The target is an Arc family DNA-binding protein from Acinetobacter, or possibly one domain of it. The site spans strands, neighboring loops and a short stretch of helix.

Target sequence: MSNSSDNPITQYNLRWSEELKEKVVEASKNSSRSINQEIVARLEQSFEGKAKPPVALLLDVELLFFGPLPFDVHEQDFQNLIVQFPVGQIPNKGDLINVEALRALGGSFRVKEKIYDISLENIVQYTLVIESPEDL

Starting minibinder, 67 residues: QDYERTINFKDKNGNKVTIITKRLKIFFDKDGKKIVQLKRTITTYDKDDDDGKIIAKRVFEFNRLIQ

Computed backbone of the complex, before any changes:
Amino acid sequence: MSNSSDNPITQYNLRWSEELKEKVVEASKNSSRSINQEIVARLEQSFEGKAKPPVALLLDVELLFFGPLPFDVHEQDFQNLIVQFPVGQIPNKGDLINVEALRALGGSFRVKEKIYDISLENIVQYTLVIESPEDL
Amino acid sequence: QDYERTINFKDKNGNKVTIITKRLKIFFDKDGKKIVQLKRTITTYDKDDDDGKIIAKRVFEFNRLIQ
């Protein structure tokens, strides 16, 4: 049986905007708990590892193959290749990649160009122009 | 509203390659999912020609689900 008591009670006079106060008050009513309980719960949640490490955000990345096609492959079938990468793990120019969507084209491919394009109607943020590697 | 994206690079022989992707239209399928129709033109220009002779050109049209 543990007799540890490591939860001291402290007070602090919080200064906050009226807008934030209204949000917290409404949330406390929806949760059926006091304003203090609501604030503490949200602060504790903000420090929980489960709630704070982001699930890796996946971005749709367009793969655009340029180069000779193997035997019975139609270039039309490879114009709409979208592969997901975690935000911090999108390949860079010069990298070699090997993804399932490229298996019909062969082994690994080199990233020839990486294009970042943000537009109001752009459906992907990143395009990788890929080619057969310059292996010997 | 038309959007056109141009990508330029050089192929293994040093020829300029231009890839133009143009949005043709946006529509919704039966499930309410947004679909864009795209046209892609891939043009290769001869590096040794002062006038930029086209040595290859390919055109594709395809649909892409947005989201």

All structures and binding outcomes here come from computation, and none has been measured. Every change is made in the binder, on the best design so far, which stays in place unless a mutant improves on it.

Would you expect Tyr3Arg + Glu61Asn to loosen the binder's hold? No, the predicted hold is about the same. Loop position 3 only grazes the target with either side chain. Position 61 bonds to target Gln76 through its backbone, which asparagine does just as glutamate did.

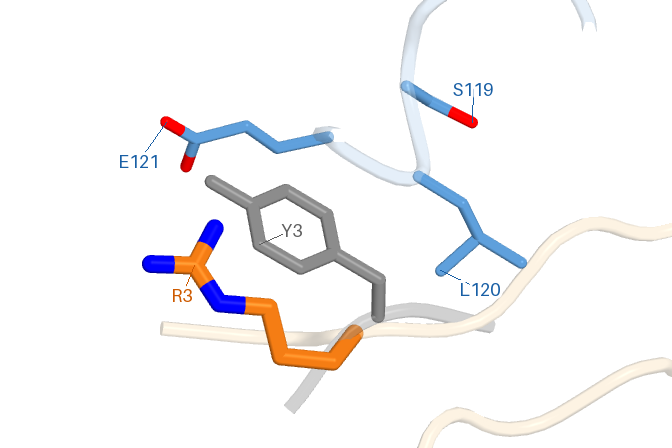
Tyr3Arg beside target Ser119, Leu120 and Glu121, with the old side chain gray, the new one orange and the target's residues blue. The close-ups each come from a single predicted structure, whose polar contacts are dashed; a bond that most other predictions lack is treated as absent in the text.

What would you expect Lys12Arg + Phe60Tyr to do to binding strength? Probably weaken it, the prediction says. In its loop, Arg12 adds a salt bridge to target Glu131. On strand 4, Tyr60 hydrogen-bonds to target Glu75 but gives up phenylalanine's packing against Gln76, and binder Arg40 loses a bond to target Gln79. These losses may outweigh the new polar contacts.

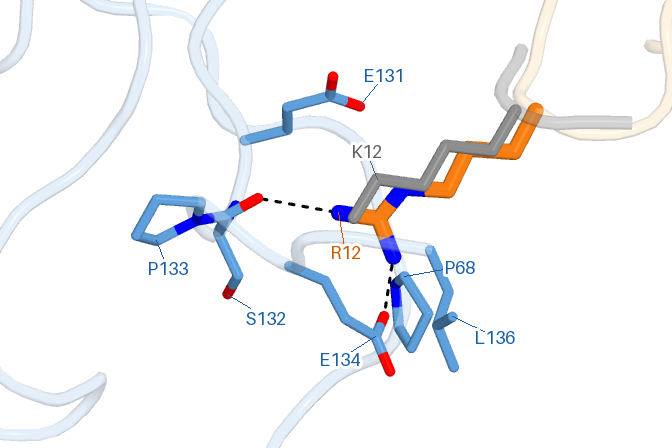
Lys12Arg with target Glu131, Ser132 and Glu134.

Is Arg64Tyr + Ile66Met bad news for binding? Yes, very bad in the prediction, which finds no reliable placement for the binder. Arg64, on strand 4, pairs with target Glu62 and hydrogen-bonds to Asn80, while Ile66 has no lasting contact. Losing the positive charge is the likelier cause.

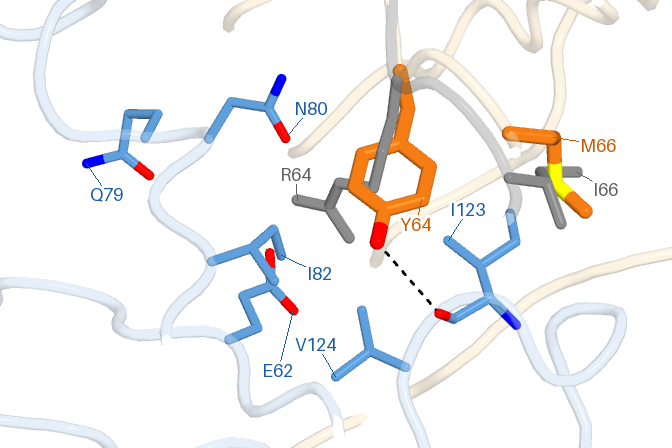
Arg64Tyr + Ile66Met with target Glu62, Asn80, Ile82 and Ile123.

Is the Arg5Lys + Phe9Tyr mutant a poorer binder than the best design so far? No, it is predicted to be about equivalent. On strand 1, Lys5 lacks arginine's salt bridge to target Glu62. Tyr9 keeps the ring's packing against target Phe66, Lys112, Glu113 and Val129, and adds a hydrogen bond to Glu131. Gains and losses may cancel.

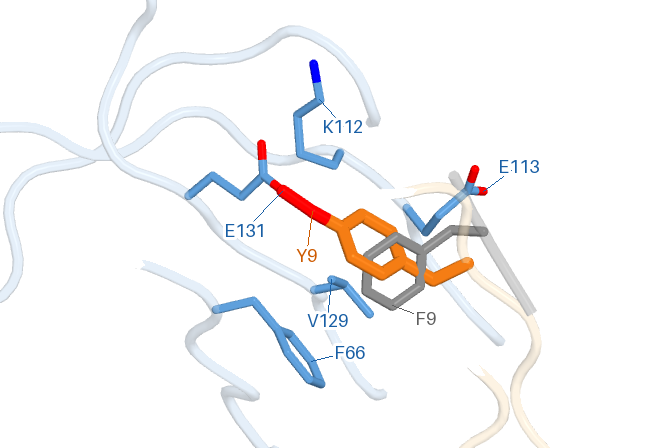
Phe9Tyr with target Phe66, Lys112, Val129 and Glu131.

Does Arg5Leu + Phe60Asn reduce affinity? No, computed affinity seems steady. Leu5 trades polar bonds to target Glu62 and Thr127 for packing on Ile115, a natural partner for a hydrophobic side chain. Asn60 packs less than phenylalanine but hydrogen-bonds to target Glu75. Both may be harmless, or one may offset the other.

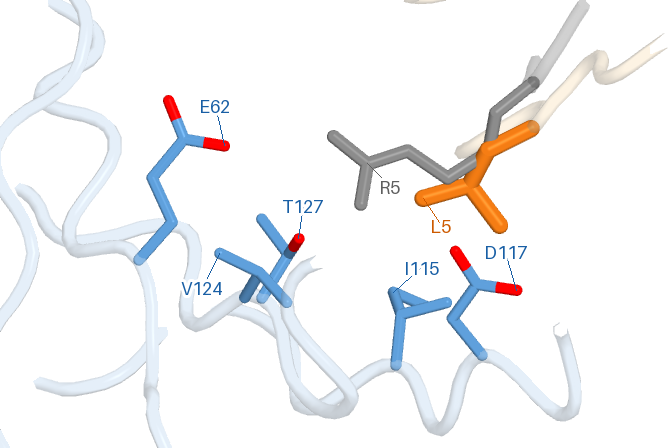
Arg5Leu with target Glu62, Ile115, Asp117 and Thr127.

Would you expect Asp11Ala + Ile19Pro to loosen the hold? Yes, the modelled hold is far looser, with no dependable docking. Asp11 had rested on target Phe66, and Ile19 on target Leu64. Proline lacks the backbone NH used in strand pairing, so it may disrupt strand 2, though the alanine could contribute too.

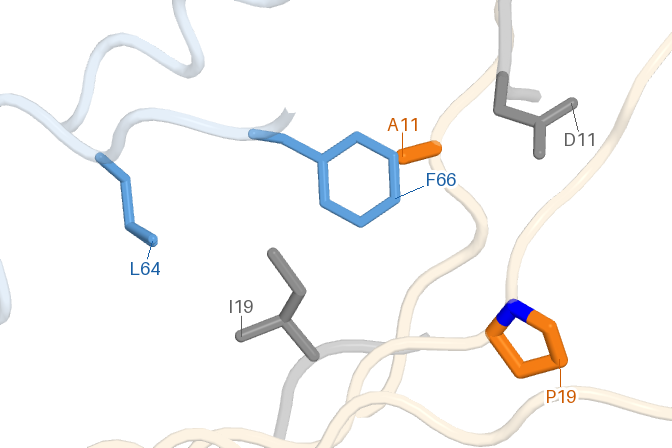
Asp11Ala + Ile19Pro laid onto the earlier design's pose, with target Leu64 and Phe66.

What might Lys10Val + Phe60Leu do to binding strength? It is predicted to weaken it. Val10, on strand 1, preserves the backbone bond to target Lys112. Leu60 still touches target Glu75 and Gln79 but misses Gln76, suggesting that it covers this patch less well than a flat ring.

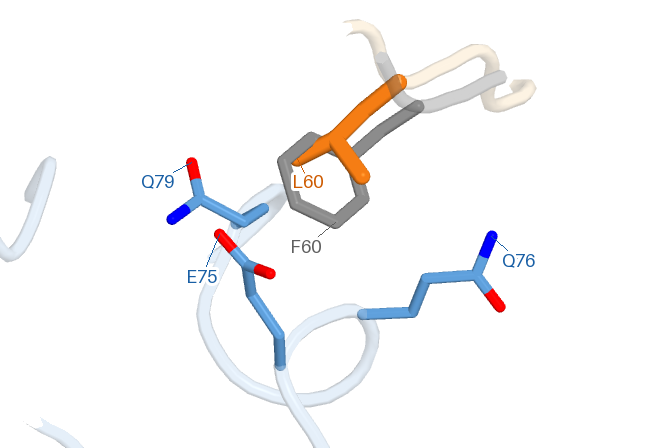
Phe60Leu with target Glu75, Gln76 and Gln79.

Is Arg23Glu + Phe62Tyr bad news for binding? Yes, predicted binding is much worse. Position 23, on strand 2, lies near target Glu121, which may repel a glutamate. Tyr62, on strand 4, retains packing on target Gln79 and Asn80 and adds a bond to the Gln79 backbone, so its contacts offer no explanation for the drop.

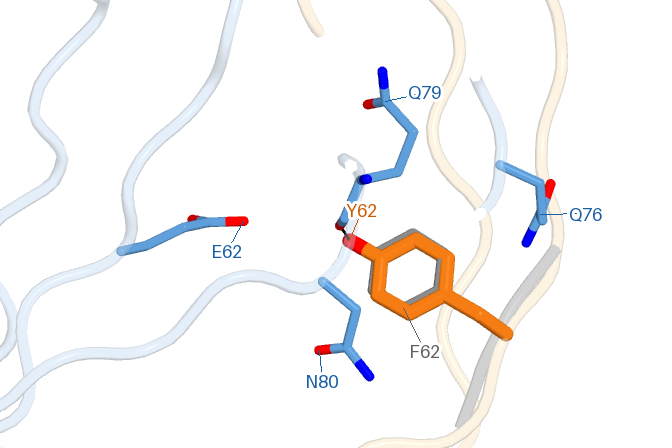
Phe62Tyr with target Glu62, Gln76, Gln79 and Asn80.

Is the Lys10Glu + Arg23Lys mutant a poorer binder? No, it is predicted to be better, and both changes are carried forward. Lys23 forms a salt bridge with target Glu121, which arginine only brushed. Glu10 keeps the same backbone bond to target Lys112. The bridge is the visible gain, but the charge reversal at position 10 could also help.

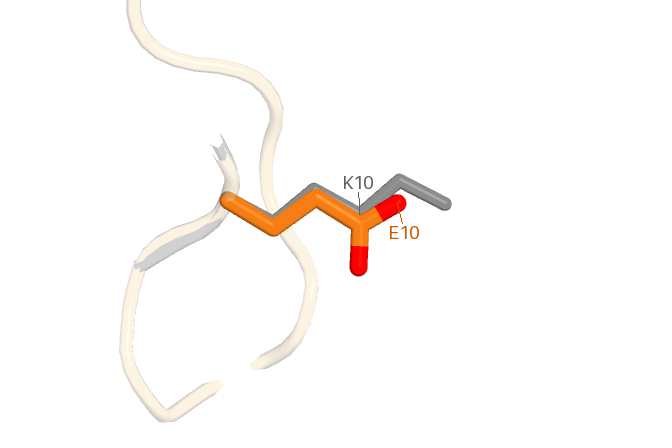
Lys10Glu, with no target residue close enough to be drawn.

Does Phe60Ala + Phe62Tyr reduce affinity? Yes, computed affinity falls sharply. Ala60 reaches only target Gln79, and binder Glu61 loses its backbone bond to target Gln76. Tyr62 again bonds to the target's Gln79 backbone. Lost packing at position 60 is a plausible cause, but tyrosine at 62 now appears in two poor mutants and is suspect too.

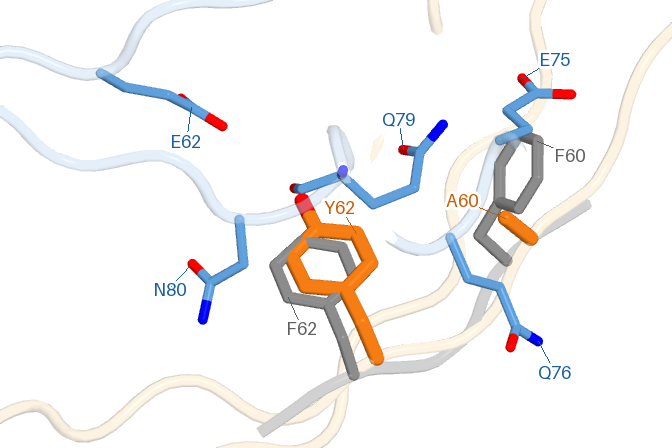
Phe60Ala + Phe62Tyr with target Glu75, Gln76, Gln79 and Asn80.

Would you expect Phe60Ser + Glu61Tyr to loosen the hold? Yes, greatly, according to the prediction. Ser60 replaces the ring's broad packing with a hydrogen bond to target Gln79, and Tyr61 loses the backbone bond to target Gln76. This part of strand 4 seems to lose its seat on the target's helix.

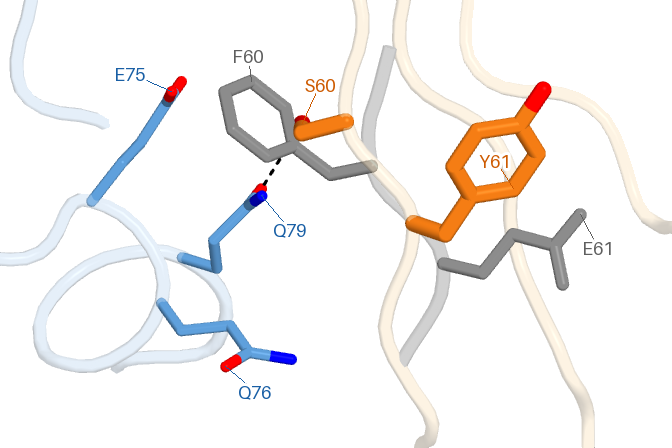
Phe60Ser + Glu61Tyr with target Glu75, Gln76 and Gln79.

What would you expect Arg5Leu + Lys12Asn to do to binding strength? Probably strengthen it, the prediction says, and this mutant becomes the best design so far. Leu5 again swaps polar bonds for packing on target Ile115. Asn12 keeps lysine's bond to the target's Ser132 backbone, adds hydrogen bonds to Lys112 and Glu131, and packs against Glu134. An amide both donates and accepts hydrogen bonds, which suits these mixed charges, although leucine may share the credit.

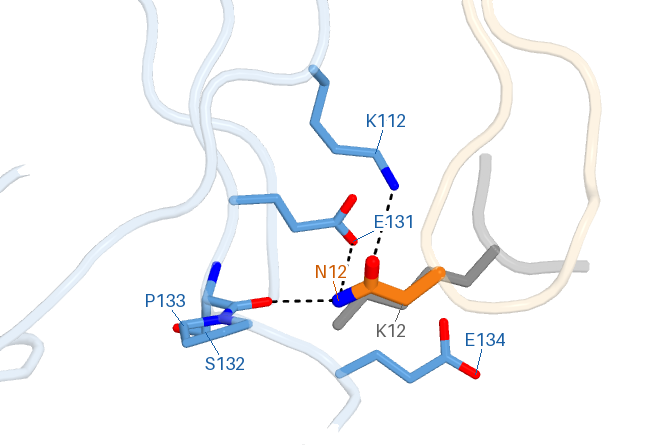
Lys12Asn with target Lys112, Glu131, Ser132 and Glu134.

Is Phe9Val + Asn12Phe bad news for binding? Yes, the computed outcome is far worse, and the binder's placement becomes uncertain. Valine removes the ring that lay against target Phe66, Lys112 and Val129, while phenylalanine's side chain cannot make Asn12's hydrogen bonds. Either loss might suffice.

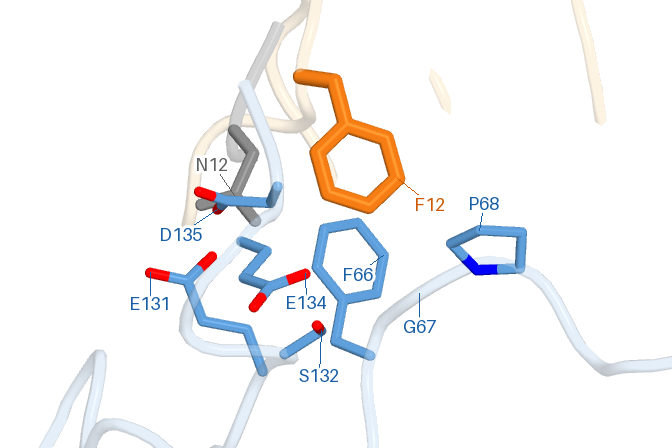
Asn12Phe with target Phe66, Glu131, Ser132 and Glu134.

Is the Phe9Leu + Asp11Lys mutant a poorer binder? Yes, it is predicted to be far poorer, with no trustworthy binding position. Both original residues touch target Phe66. Leucine may be a poor substitute for the ring, and lysine brings positive charge to the region of target Lys112. Their effects cannot be separated.

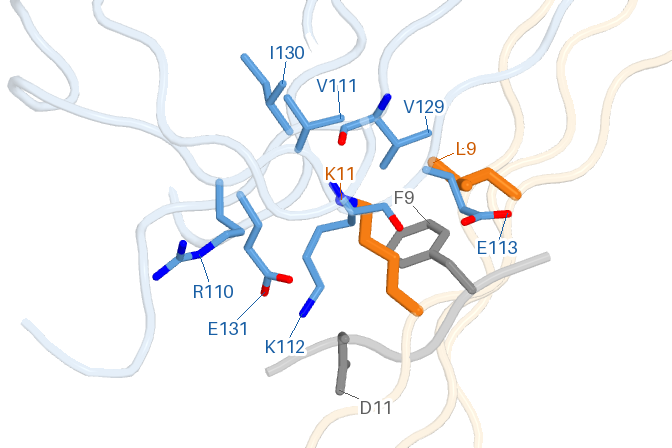
Phe9Leu + Asp11Lys laid onto the earlier design's pose, with target Lys112, Glu113, Val129 and Glu131.

Does Ile35Tyr + Ile66Gly reduce affinity? No, computed affinity seems to increase, and both changes are kept. Position 35, on strand 3, makes no lasting target contact with either residue, and position 66 only skims the surface. However, binder Leu65 now packs on target Ile123 and bonds to it backbone to backbone. Glycine's flexibility may let the tail settle there, though an indirect effect of Tyr35 is possible.

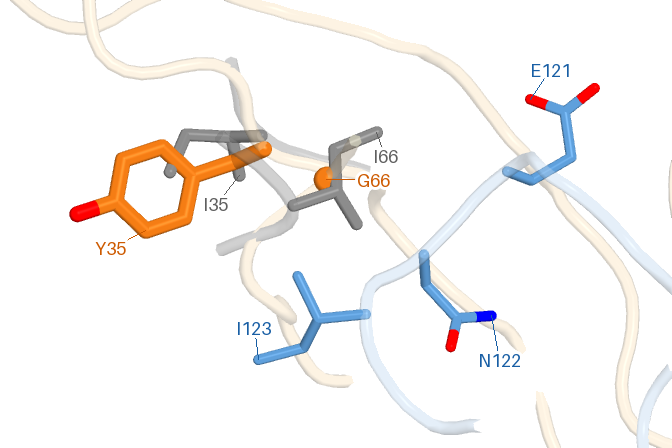
Ile35Tyr + Ile66Gly with target Glu121, Asn122 and Ile123.

Would you expect Arg40Ile + Arg64Gln to loosen the hold? Yes, the modelled hold is much looser, and no convincing complex emerges. Arg40, on strand 3, and Arg64 both form salt bridges with target Glu62, and they hydrogen-bond to target Gln79 and Asn80 respectively. Neutral replacements cannot supply those bridges, which probably explains the loss.

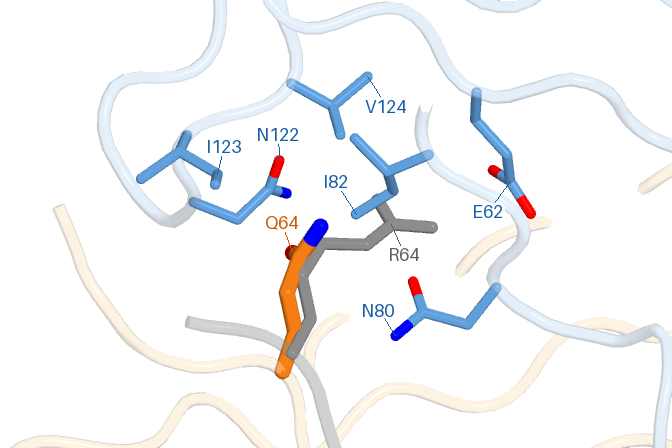
Arg64Gln laid onto the earlier design's pose, with target Glu62, Asn80, Ile82 and Val124.

The best design overall carries Arg5Leu + Lys10Glu + Lys12Asn + Arg23Lys + Ile35Tyr + Ile66Gly. It is predicted to bind far better than the start, with a confidently modelled interface.

Final sequence: QDYELTINFEDNNGNKVTIITKKLKIFFDKDGKKYVQLKRTITTYDKDDDDGKIIAKRVFEFNRLGQ

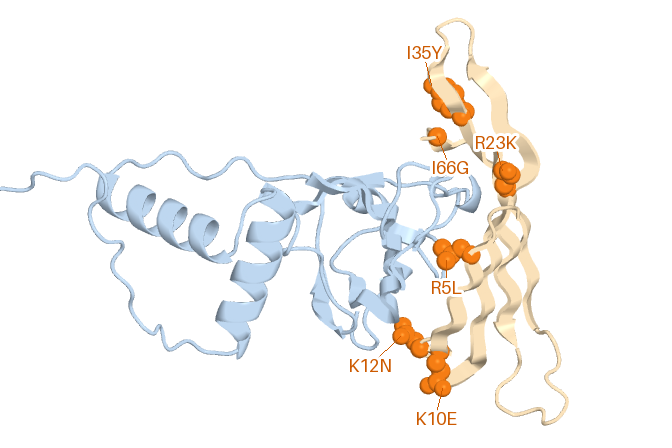
The final complex, with the target pale blue, the binder pale orange and the side chains that differ from the start as orange spheres.

Since changes always come in pairs, single-position lessons remain inferences. The predictions favor arginines at binder positions 40 and 64 facing target Glu62, and lysine at 23 facing target Glu121. They favor an aromatic ring at 9 against target Phe66 and Val129, with binder Asp11 and Ile19 retained over target Phe66 and Leu64. Phenylalanines at 60 and 62 suit the target surface from Glu75 to Asn80, although asparagine at 60 is tolerated alongside Leu5. At the edges, the favored design has leucine at 5 on target Ile115, asparagine at 12 bonding to target Lys112 and Glu131, and a flexible tail pairing with target Ile123.

The predictions argue against neutralizing the two arginines, shrinking the ring at 9, or placing proline in strand 2. They also discourage alanine, serine, leucine or tyrosine at 60, tyrosine at 62 and a negative charge at 23.